Designing an antibody against a response regulator receiver protein

The target is a response regulator receiver protein from Sphingobacteriaceae.

Target sequence: MTKKKTMLYVEDDSEMQGLIMDILDYEGIEVIMDTGKNLYRLLDEHEVGMILMDENLRWCQGSDLCKQLKSLSNYQHVPVIMISGLWDIPSIALECGADGYIRKPFDMYDIMSTINLHYAHS

Starting antibody Fv, with the heavy and light chains each numbered sequentially: VH: QVQLVESGGGVVQPGRSLRLSCAASGFNFRYSELHWVRQAPGKGLEWVAVIESNPNYKSYIESVKGRFTISRDNSKNTLYLQMNSLRVEDTAVYYCALYAQVFGQSSFNWGQGTLVTVSS VL: DVVMTQSPLSLAVTLGQPASISCRSTQSVKFLGNPNWLNWFQQRPGQSPRRLIYKASDRDSGVPDRFSGSESGTDFTLKISRVEAEDVGLYYCMQDLHDPETFGQGTKVEIK

Predicted starting complex, target first:
Amino acid sequence: MTKKKTMLYVEDDSEMQGLIMDILDYEGIEVIMDTGKNLYRLLDEHEVGMILMDENLRWCQGSDLCKQLKSLSNYQHVPVIMISGLWDIPSIALECGADGYIRKPFDMYDIMSTINLHYAHS
Amino acid sequence: QVQLVESGGGVVQPGRSLRLSCAASGFNFRYSELHWVRQAPGKGLEWVAVIESNPNYKSYIESVKGRFTISRDNSKNTLYLQMNSLRVEDTAVYYCALYAQVFGQSSFNWGQGTLVTVSS
Amino acid sequence: DVVMTQSPLSLAVTLGQPASISCRSTQSVKFLGNPNWLNWFQQRPGQSPRRLIYKASDRDSGVPDRFSGSESGTDFTLKISRVEAEDVGLYYCMQDLHDPETFGQGTKVEIK
Repeated sequence: MTKKKTMLYVEDDSEMQGLIMDILDYEGIEVIMDTGKNLYRLLDEHEVGMILMDENLRWCQGSDLCKQLKSLSNYQHVPVIMISGLWDIPSIALECGADGYIRKPFDMYDIMSTINLHYAHS
Repeated sequence: QVQLVESGGGVVQPGRSLRLSCAASGFNFRYSELHWVRQAPGKGLEWVAVIESNPNYKSYIESVKGRFTISRDNSKNTLYLQMNSLRVEDTAVYYCALYAQVFGQSSFNWGQGTLVTVSS
Repeated sequence: DVVMTQSPLSLAVTLGQPASISCRSTQSVKFLGNPNWLNWFQQRPGQSPRRLIYKASDRDSGVPDRFSGSESGTDFTLKISRVEAEDVGLYYCMQDLHDPETFGQGTKVEIK
């Protein structure tokens, strides 16, 4: 069984934070929540295996943050999965260099199948 | 709906301490960003401190660093400001304020304020 | 610290006429080029502040559409298209990108 790495969930919506954290906790996944403000500090402090990133953040569009992250050699290897209700999320994910996307609305199986597909191997 | 109620203000002498509380209801307190903002009599608004949903991430204005401590108790939905070594210039109405995004909508709410008077 | 400078500091307006308040920051308040981290707050006499505008131009929930925000670089404007009696009070711009967060000096709006 492959050792699980920490997941970083970047989200500013409190109801979505509660929902996603409950799902991930139920599945036994170690998760750190952030609004995007502390992203690079958290990436430096933890062995992060995947970032779930909402498009609509307080600080910026999540796709802009993803694009910045993917331009930096120290961080570009971390899988980023965009989460959005926008119909054009596939184009947004491609444009920003994300590794995948999850369309809202979603259920627990949508989340888990995407995680299993993209989770970084140790 | 969202309600923020400050308490703990009063009249104190310089050098003394006060602890302000802000009781919150009507939202997911655990995932909110919490602020203290003050307003001296007849003056404008001045930001004082913030604590993020992760309580290890705090920030203060320079004039209160080392004297004030912001904290939160998510089990009680309560924000605190411990104010030590109070000075006359700390005299103000202290507001708590809460930022959250709820179902895709940005929300920024203020309490009614509590008066702190520091005088000899 | 980022200094936010409001103009005018006092404004007397005839009921039903437009009002305009300016705010200038000493630095850019854009994260990653978008959006501007600029808020407008209203404080009616004897009341707590409330947010009117965030991200320079987004109206907060329950704010009448006579309020609008706009931007040009580091210059920001709050407009009231038709001033009503309930619009009397203090108005503050505030940037919340740079630490510490900072307010403008405030603009007092009165009915003449």

All structures and binding effects here are computed, not measured, and may be mistaken.

1. Problem: How does the heavy N28T replacement alter the interaction with the target? Solution: The predicted interaction is essentially unaltered. Heavy Asn28, in CDR-H1, only grazes target Ser14 and Glu15, which suggests that it has little to lose. Threonine cannot be placed reliably, so its contacts are unknown. The starting design stays.

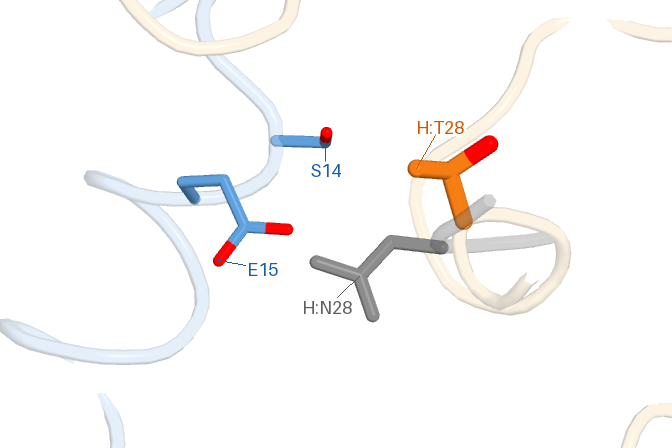
Heavy N28T is shown with the old side chain in gray, the new one in orange, and target Ser14 and Glu15 in blue. Dashes in these pictures mark polar contacts in a single prediction; some don't hold up in repeat predictions, and the text doesn't count them.

2. Problem: What happens to binding if we go with heavy Y31R? Solution: Predicted binding gets weaker. Heavy Tyr31, in CDR-H1, lies against Ser14, Gln17 and Gly18 of a target helix and Met33 of a target strand. A flat ring may cover this surface better than a flexible, charged arginine, although the variant has no dependable structure to confirm it. Tyrosine is retained.

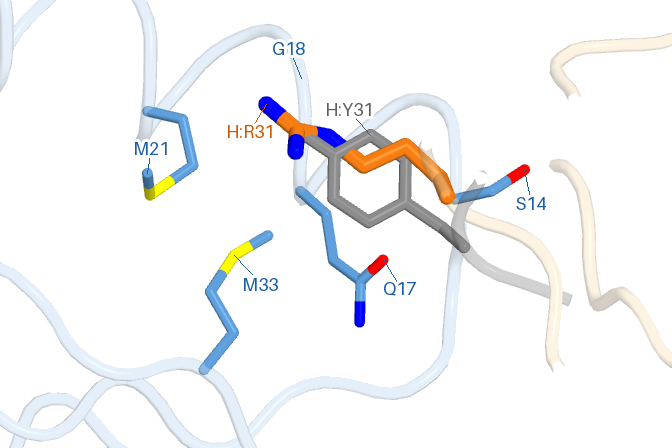
Heavy Y31R is shown with target Ser14, Gln17, Gly18, Met21 and Met33.

3. Problem: After heavy Y31H and light F31Y, does the antibody attach better than before? Solution: No, it is predicted to attach less well. Histidine offers a smaller, more polar ring to the patch that heavy Tyr31 covers. Light Phe31, in CDR-L1, rests on target Trp59 and Cys60, where an added hydroxyl may be unwelcome. Neither new side chain is located with confidence, and either could be responsible. Both are dropped.

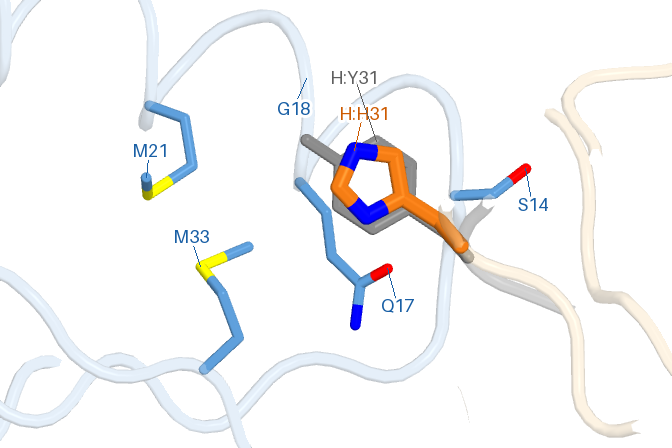
Heavy Y31H is shown with target Ser14, Gln17, Gly18, Met21 and Met33.

4. Problem: Does the light W37D variant bind less or more avidly than the best design so far? Solution: About equally avidly, by prediction. Light Trp37, in CDR-L1, leans on target Arg58 and Trp59 and hydrogen-bonds to the latter's backbone. Aspartate keeps only the packing against target Trp59. The large ring thus seems dispensable, though the contacts do not show what offsets its loss. Tryptophan is retained.

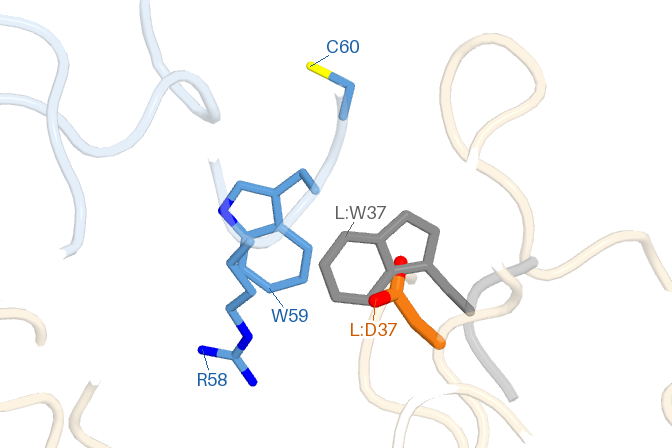
Light W37D is shown with target Arg58, Trp59 and Cys60.

5. Problem: Would a variant with heavy G104R and light L32Y outcompete the best design so far? Solution: No, it would be expected to lose. Heavy Gly104, in CDR-H3, hydrogen-bonds through its backbone to target Asp13, while light Leu32, in CDR-L1, nestles against target Cys60, Asp64, Leu65 and Gln68. Both replacements add bulk, so crowding is plausible, but their placement is too uncertain to tell. Neither is kept.

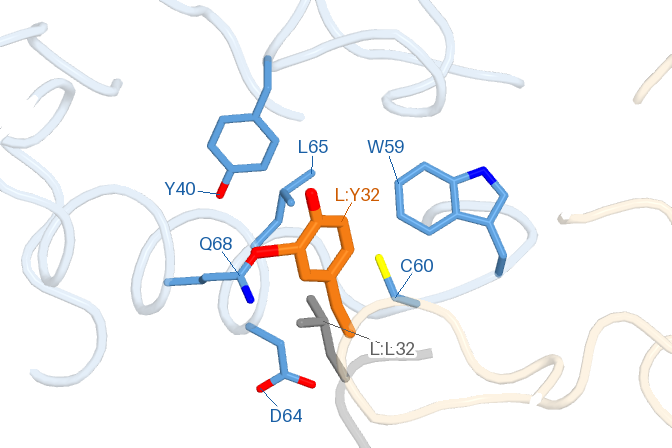
Light L32Y is shown with target Tyr40, Trp59, Cys60, Asp64, Leu65 and Gln68.

6. Problem: Can I order heavy Y99F with light L32G without worrying about losing binding? Solution: No, binding is predicted to drop. Heavy Tyr99, in CDR-H3, touches target Arg58 and hydrogen-bonds to target Asp12, and phenylalanine lacks the hydroxyl for that bond. Glycine at light 32 removes a packing side chain and may loosen the loop. With no trustworthy structure and both changed together, the cause stays open. The starting design stands.

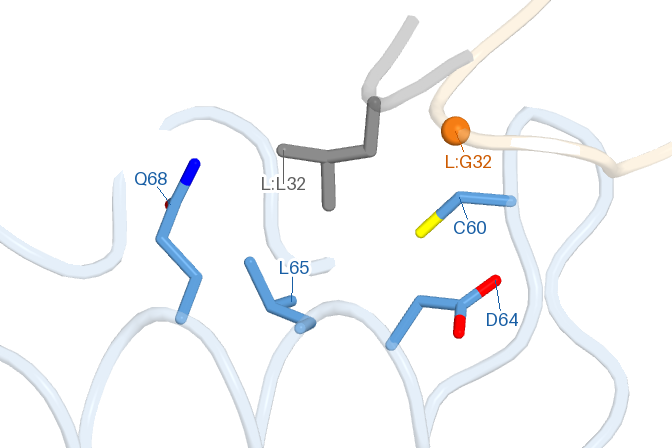
Light L32G is shown with target Cys60, Asp64, Leu65 and Gln68.

7. Problem: How does heavy Q101K alter the interaction? Solution: The predicted interaction is enhanced. Heavy Gln101, in CDR-H3, sits against target Asp12 and Asp13, with backbone hydrogen bonds to target Ser14. Lysine preserves these and adds a salt bridge to target Asp12 and a hydrogen bond to the backbone of target Asn56. Direct polar bonding to this acidic loop probably helps. Heavy Lys101 is carried forward.

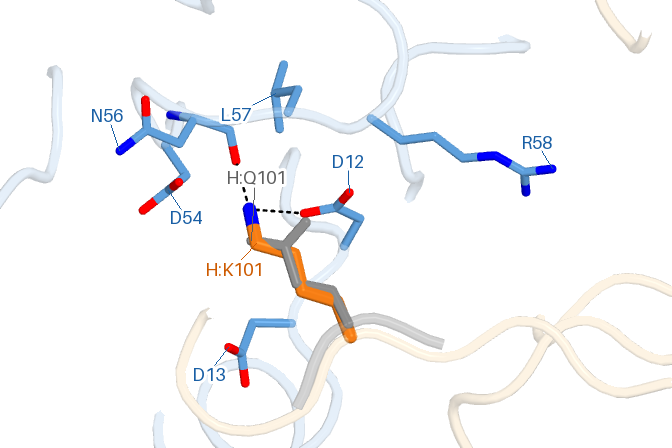
Heavy Q101K is shown with target Asp12, Asp13, Asp54, Asn56, Leu57 and Arg58.

8. Problem: What happens to binding if we go with heavy Y57I? Solution: It is predicted to improve. In the best design so far, heavy Tyr57 of CDR-H2 contacts target Asn38, Arg41 and Leu42 and hydrogen-bonds to target Glu45. Isoleucine keeps only the contact with target Asn38. Elsewhere, however, hydrogen bonds appear between heavy Asn54 and the backbone of target Met33, and between the backbone of light Asp96 and target Lys37. The smaller side chain may let the antibody settle more comfortably. Heavy Ile57 is carried forward.

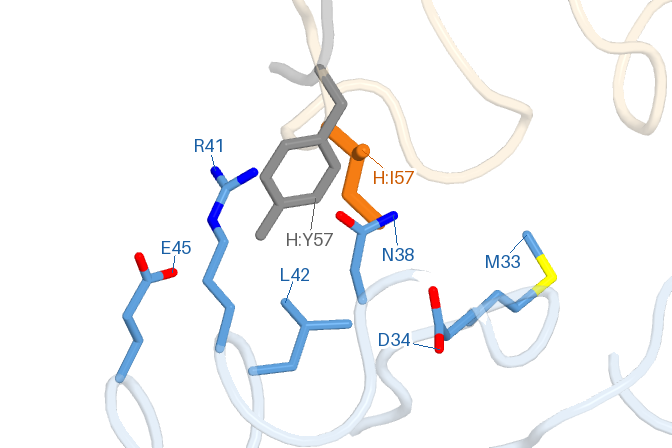
Heavy Y57I is shown with target Met33, Asp34, Asn38, Arg41, Leu42 and Glu45.

9. Problem: After light W37Q, does the antibody attach better than before? Solution: Yes, it is predicted to attach far better. Light Trp37 now lies against target Arg58 and Trp59 without a hydrogen bond. Glutamine still touches target Trp59 and bonds to the backbone of target Arg58, while light Lys55 comes into contact with that arginine. A slim amide may suit this loop because it can donate a hydrogen bond, unlike aspartate, without the bulk of a ring. Light Gln37 is carried forward.

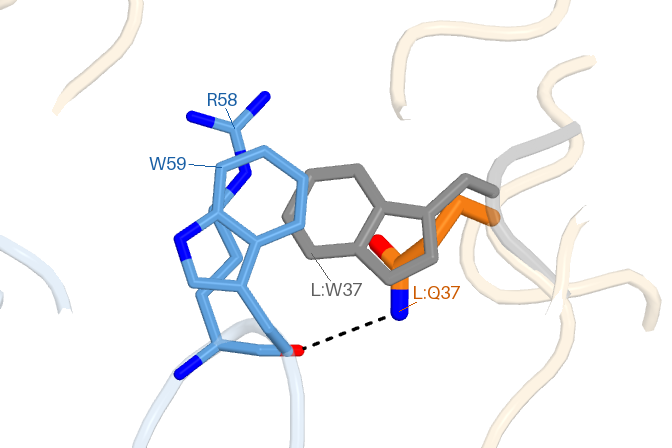
Light W37Q is shown with target Arg58 and Trp59.

10. Problem: Does a variant with heavy F103Y and light Q37Y bind less or more avidly than the best design so far? Solution: Far less avidly, by prediction. At heavy 103, in CDR-H3, either ring rests on target Glu15 while the backbone bonds to target Asp13. Light Tyr37 keeps glutamine's contacts and also presses on target Arg58, which light Lys55 no longer touches. These modest differences do not explain so large a decline, and neither replacement can be blamed alone. Both are dropped.

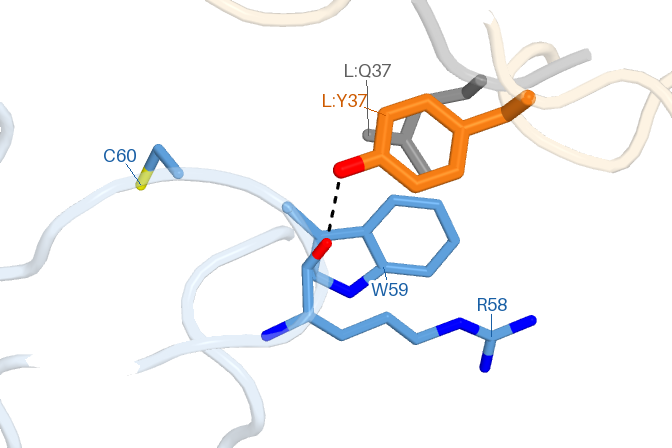
Light Q37Y is shown with target Arg58, Trp59 and Cys60.

11. Problem: Would a variant with heavy N28T and heavy K101N outcompete the best design so far? Solution: Plausibly not; the predictions are evenly matched. Heavy Thr28 only brushes target Glu15. Heavy Asn101 gives up the salt bridge and the bond to target Asn56, and light Lys55 leaves target Arg58. Yet the backbone bonds to target Ser14 survive, and heavy Asn101 and Tyr99 both gain hydrogen bonds to target Asp12. Neutral donors may therefore be able to stand in for the charge. Neither replacement is adopted.

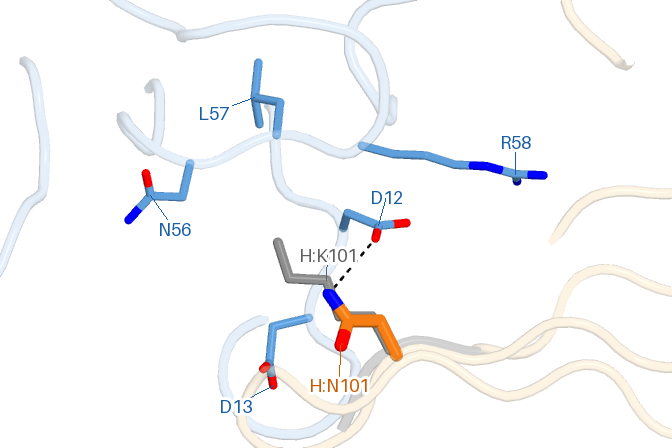
Heavy K101N is shown with target Asp12, Asp13, Asn56, Leu57 and Arg58.

12. Problem: Can I order heavy V102I without worrying about losing binding? Solution: Yes, as far as prediction goes, binding should hold steady. Heavy Val102, in CDR-H3, rests against target Glu15, whereas isoleucine merely skims target Asp13, Ser14 and Glu15. This polar surface probably offers little reward for an extra carbon. Valine stays.

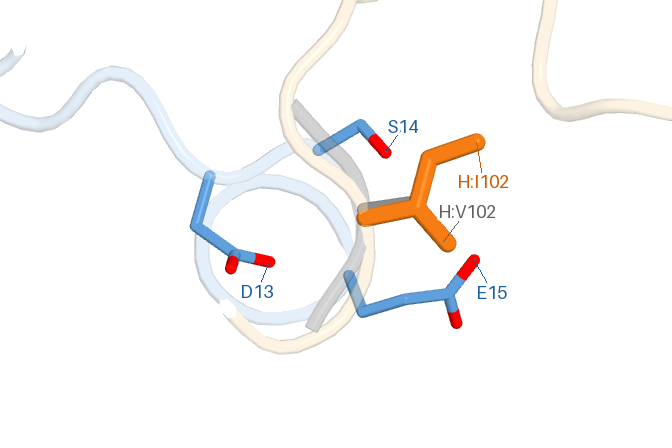
Heavy V102I is shown with target Asp13, Ser14 and Glu15.

13. Problem: How do light L32V and light N34G together alter the interaction? Solution: The modelled interaction is enhanced. Light Val32 keeps leucine's contacts with target Cys60, Asp64 and Leu65 and restores the one with target Gln68. Light 34, also in CDR-L1, stays at the fringe of target Trp59 and Cys60. Light Phe31 gains contact with target Gly36, and light Leu97 with target Lys37. Light Lys55 loses target Arg58, so that contact seems dispensable. Smaller residues may seat the loop more snugly, but the credit belongs to the pair. Both are carried forward.

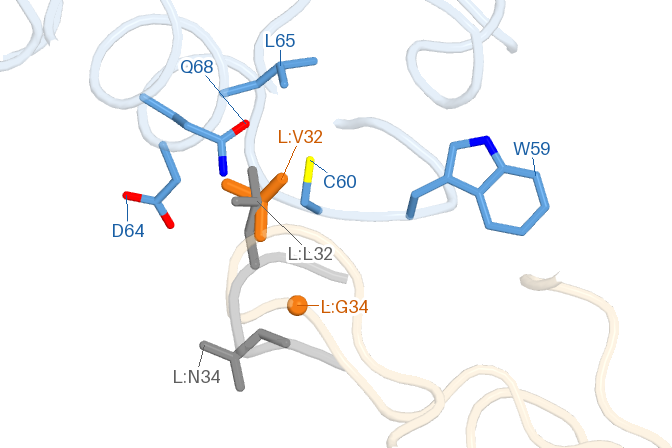
Light L32V and N34G are shown with target Trp59, Cys60, Asp64, Leu65 and Gln68.

14. Problem: What happens to binding if we go with heavy G104D? Solution: Very little; predicted binding is roughly unchanged. Aspartate keeps glycine's backbone bond to target Asp13 and adds a hydrogen bond to target Asn56, but it also brings a negative charge close to that of target Asp13. The gain and the repulsion may cancel. Glycine stays.

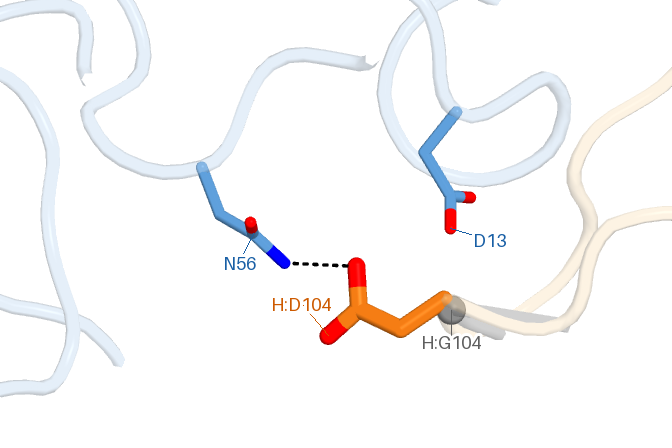
Heavy G104D is shown with target Asp13 and Asn56.

The best design overall carries heavy Y57I and Q101K with light L32V, N34G and W37Q, and is predicted to bind far better than the start.

Final sequence: VH: QVQLVESGGGVVQPGRSLRLSCAASGFNFRYSELHWVRQAPGKGLEWVAVIESNPNIKSYIESVKGRFTISRDNSKNTLYLQMNSLRVEDTAVYYCALYAKVFGQSSFNWGQGTLVTVSS VL: DVVMTQSPLSLAVTLGQPASISCRSTQSVKFVGGPNQLNWFQQRPGQSPRRLIYKASDRDSGVPDRFSGSESGTDFTLKISRVEAEDVGLYYCMQDLHDPETFGQGTKVEIK

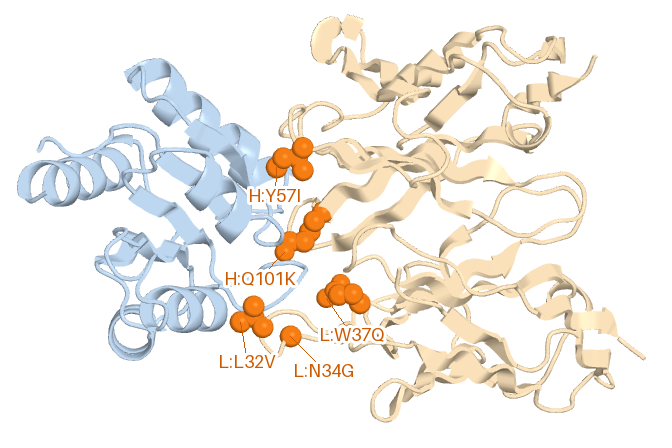
The whole final complex is shown with the target in pale blue, the antibody in pale orange, and the side chains that differ from the start as orange spheres.

What does this target want from a binder? Along target Asp12 to Glu15, the predictions favor backbone hydrogen bonds from heavy 101, 103 and 104, plus a side chain at heavy 101 that bonds to target Asp12. Lysine serves, and asparagine does about as well alongside heavy N28T. They also favor tyrosine at heavy 31 against the target helix, and isoleucine over tyrosine at heavy 57.

Around target Arg58 to Cys60, the clearest preference is for a slim, neutral hydrogen-bond donor, glutamine, at light 37, with the compact pair of light Val32 and Gly34 nearby. In the confidently predicted final interface, heavy Glu33 and light Asp96 form salt bridges with target Arg58, heavy Tyr99 lies against it, and light Phe31 and Leu97 give target Trp59 hydrophobic cover, though none of these is varied alone.

The predictions argue against arginine at heavy 31. They also disfavor, as pairs only, heavy His31 with light Tyr31, heavy Arg104 with light Tyr32, heavy Phe99 with light Gly32, and above all heavy Tyr103 with light Tyr37. Overall, they favor well-placed polar bonds and compact packing over added bulk.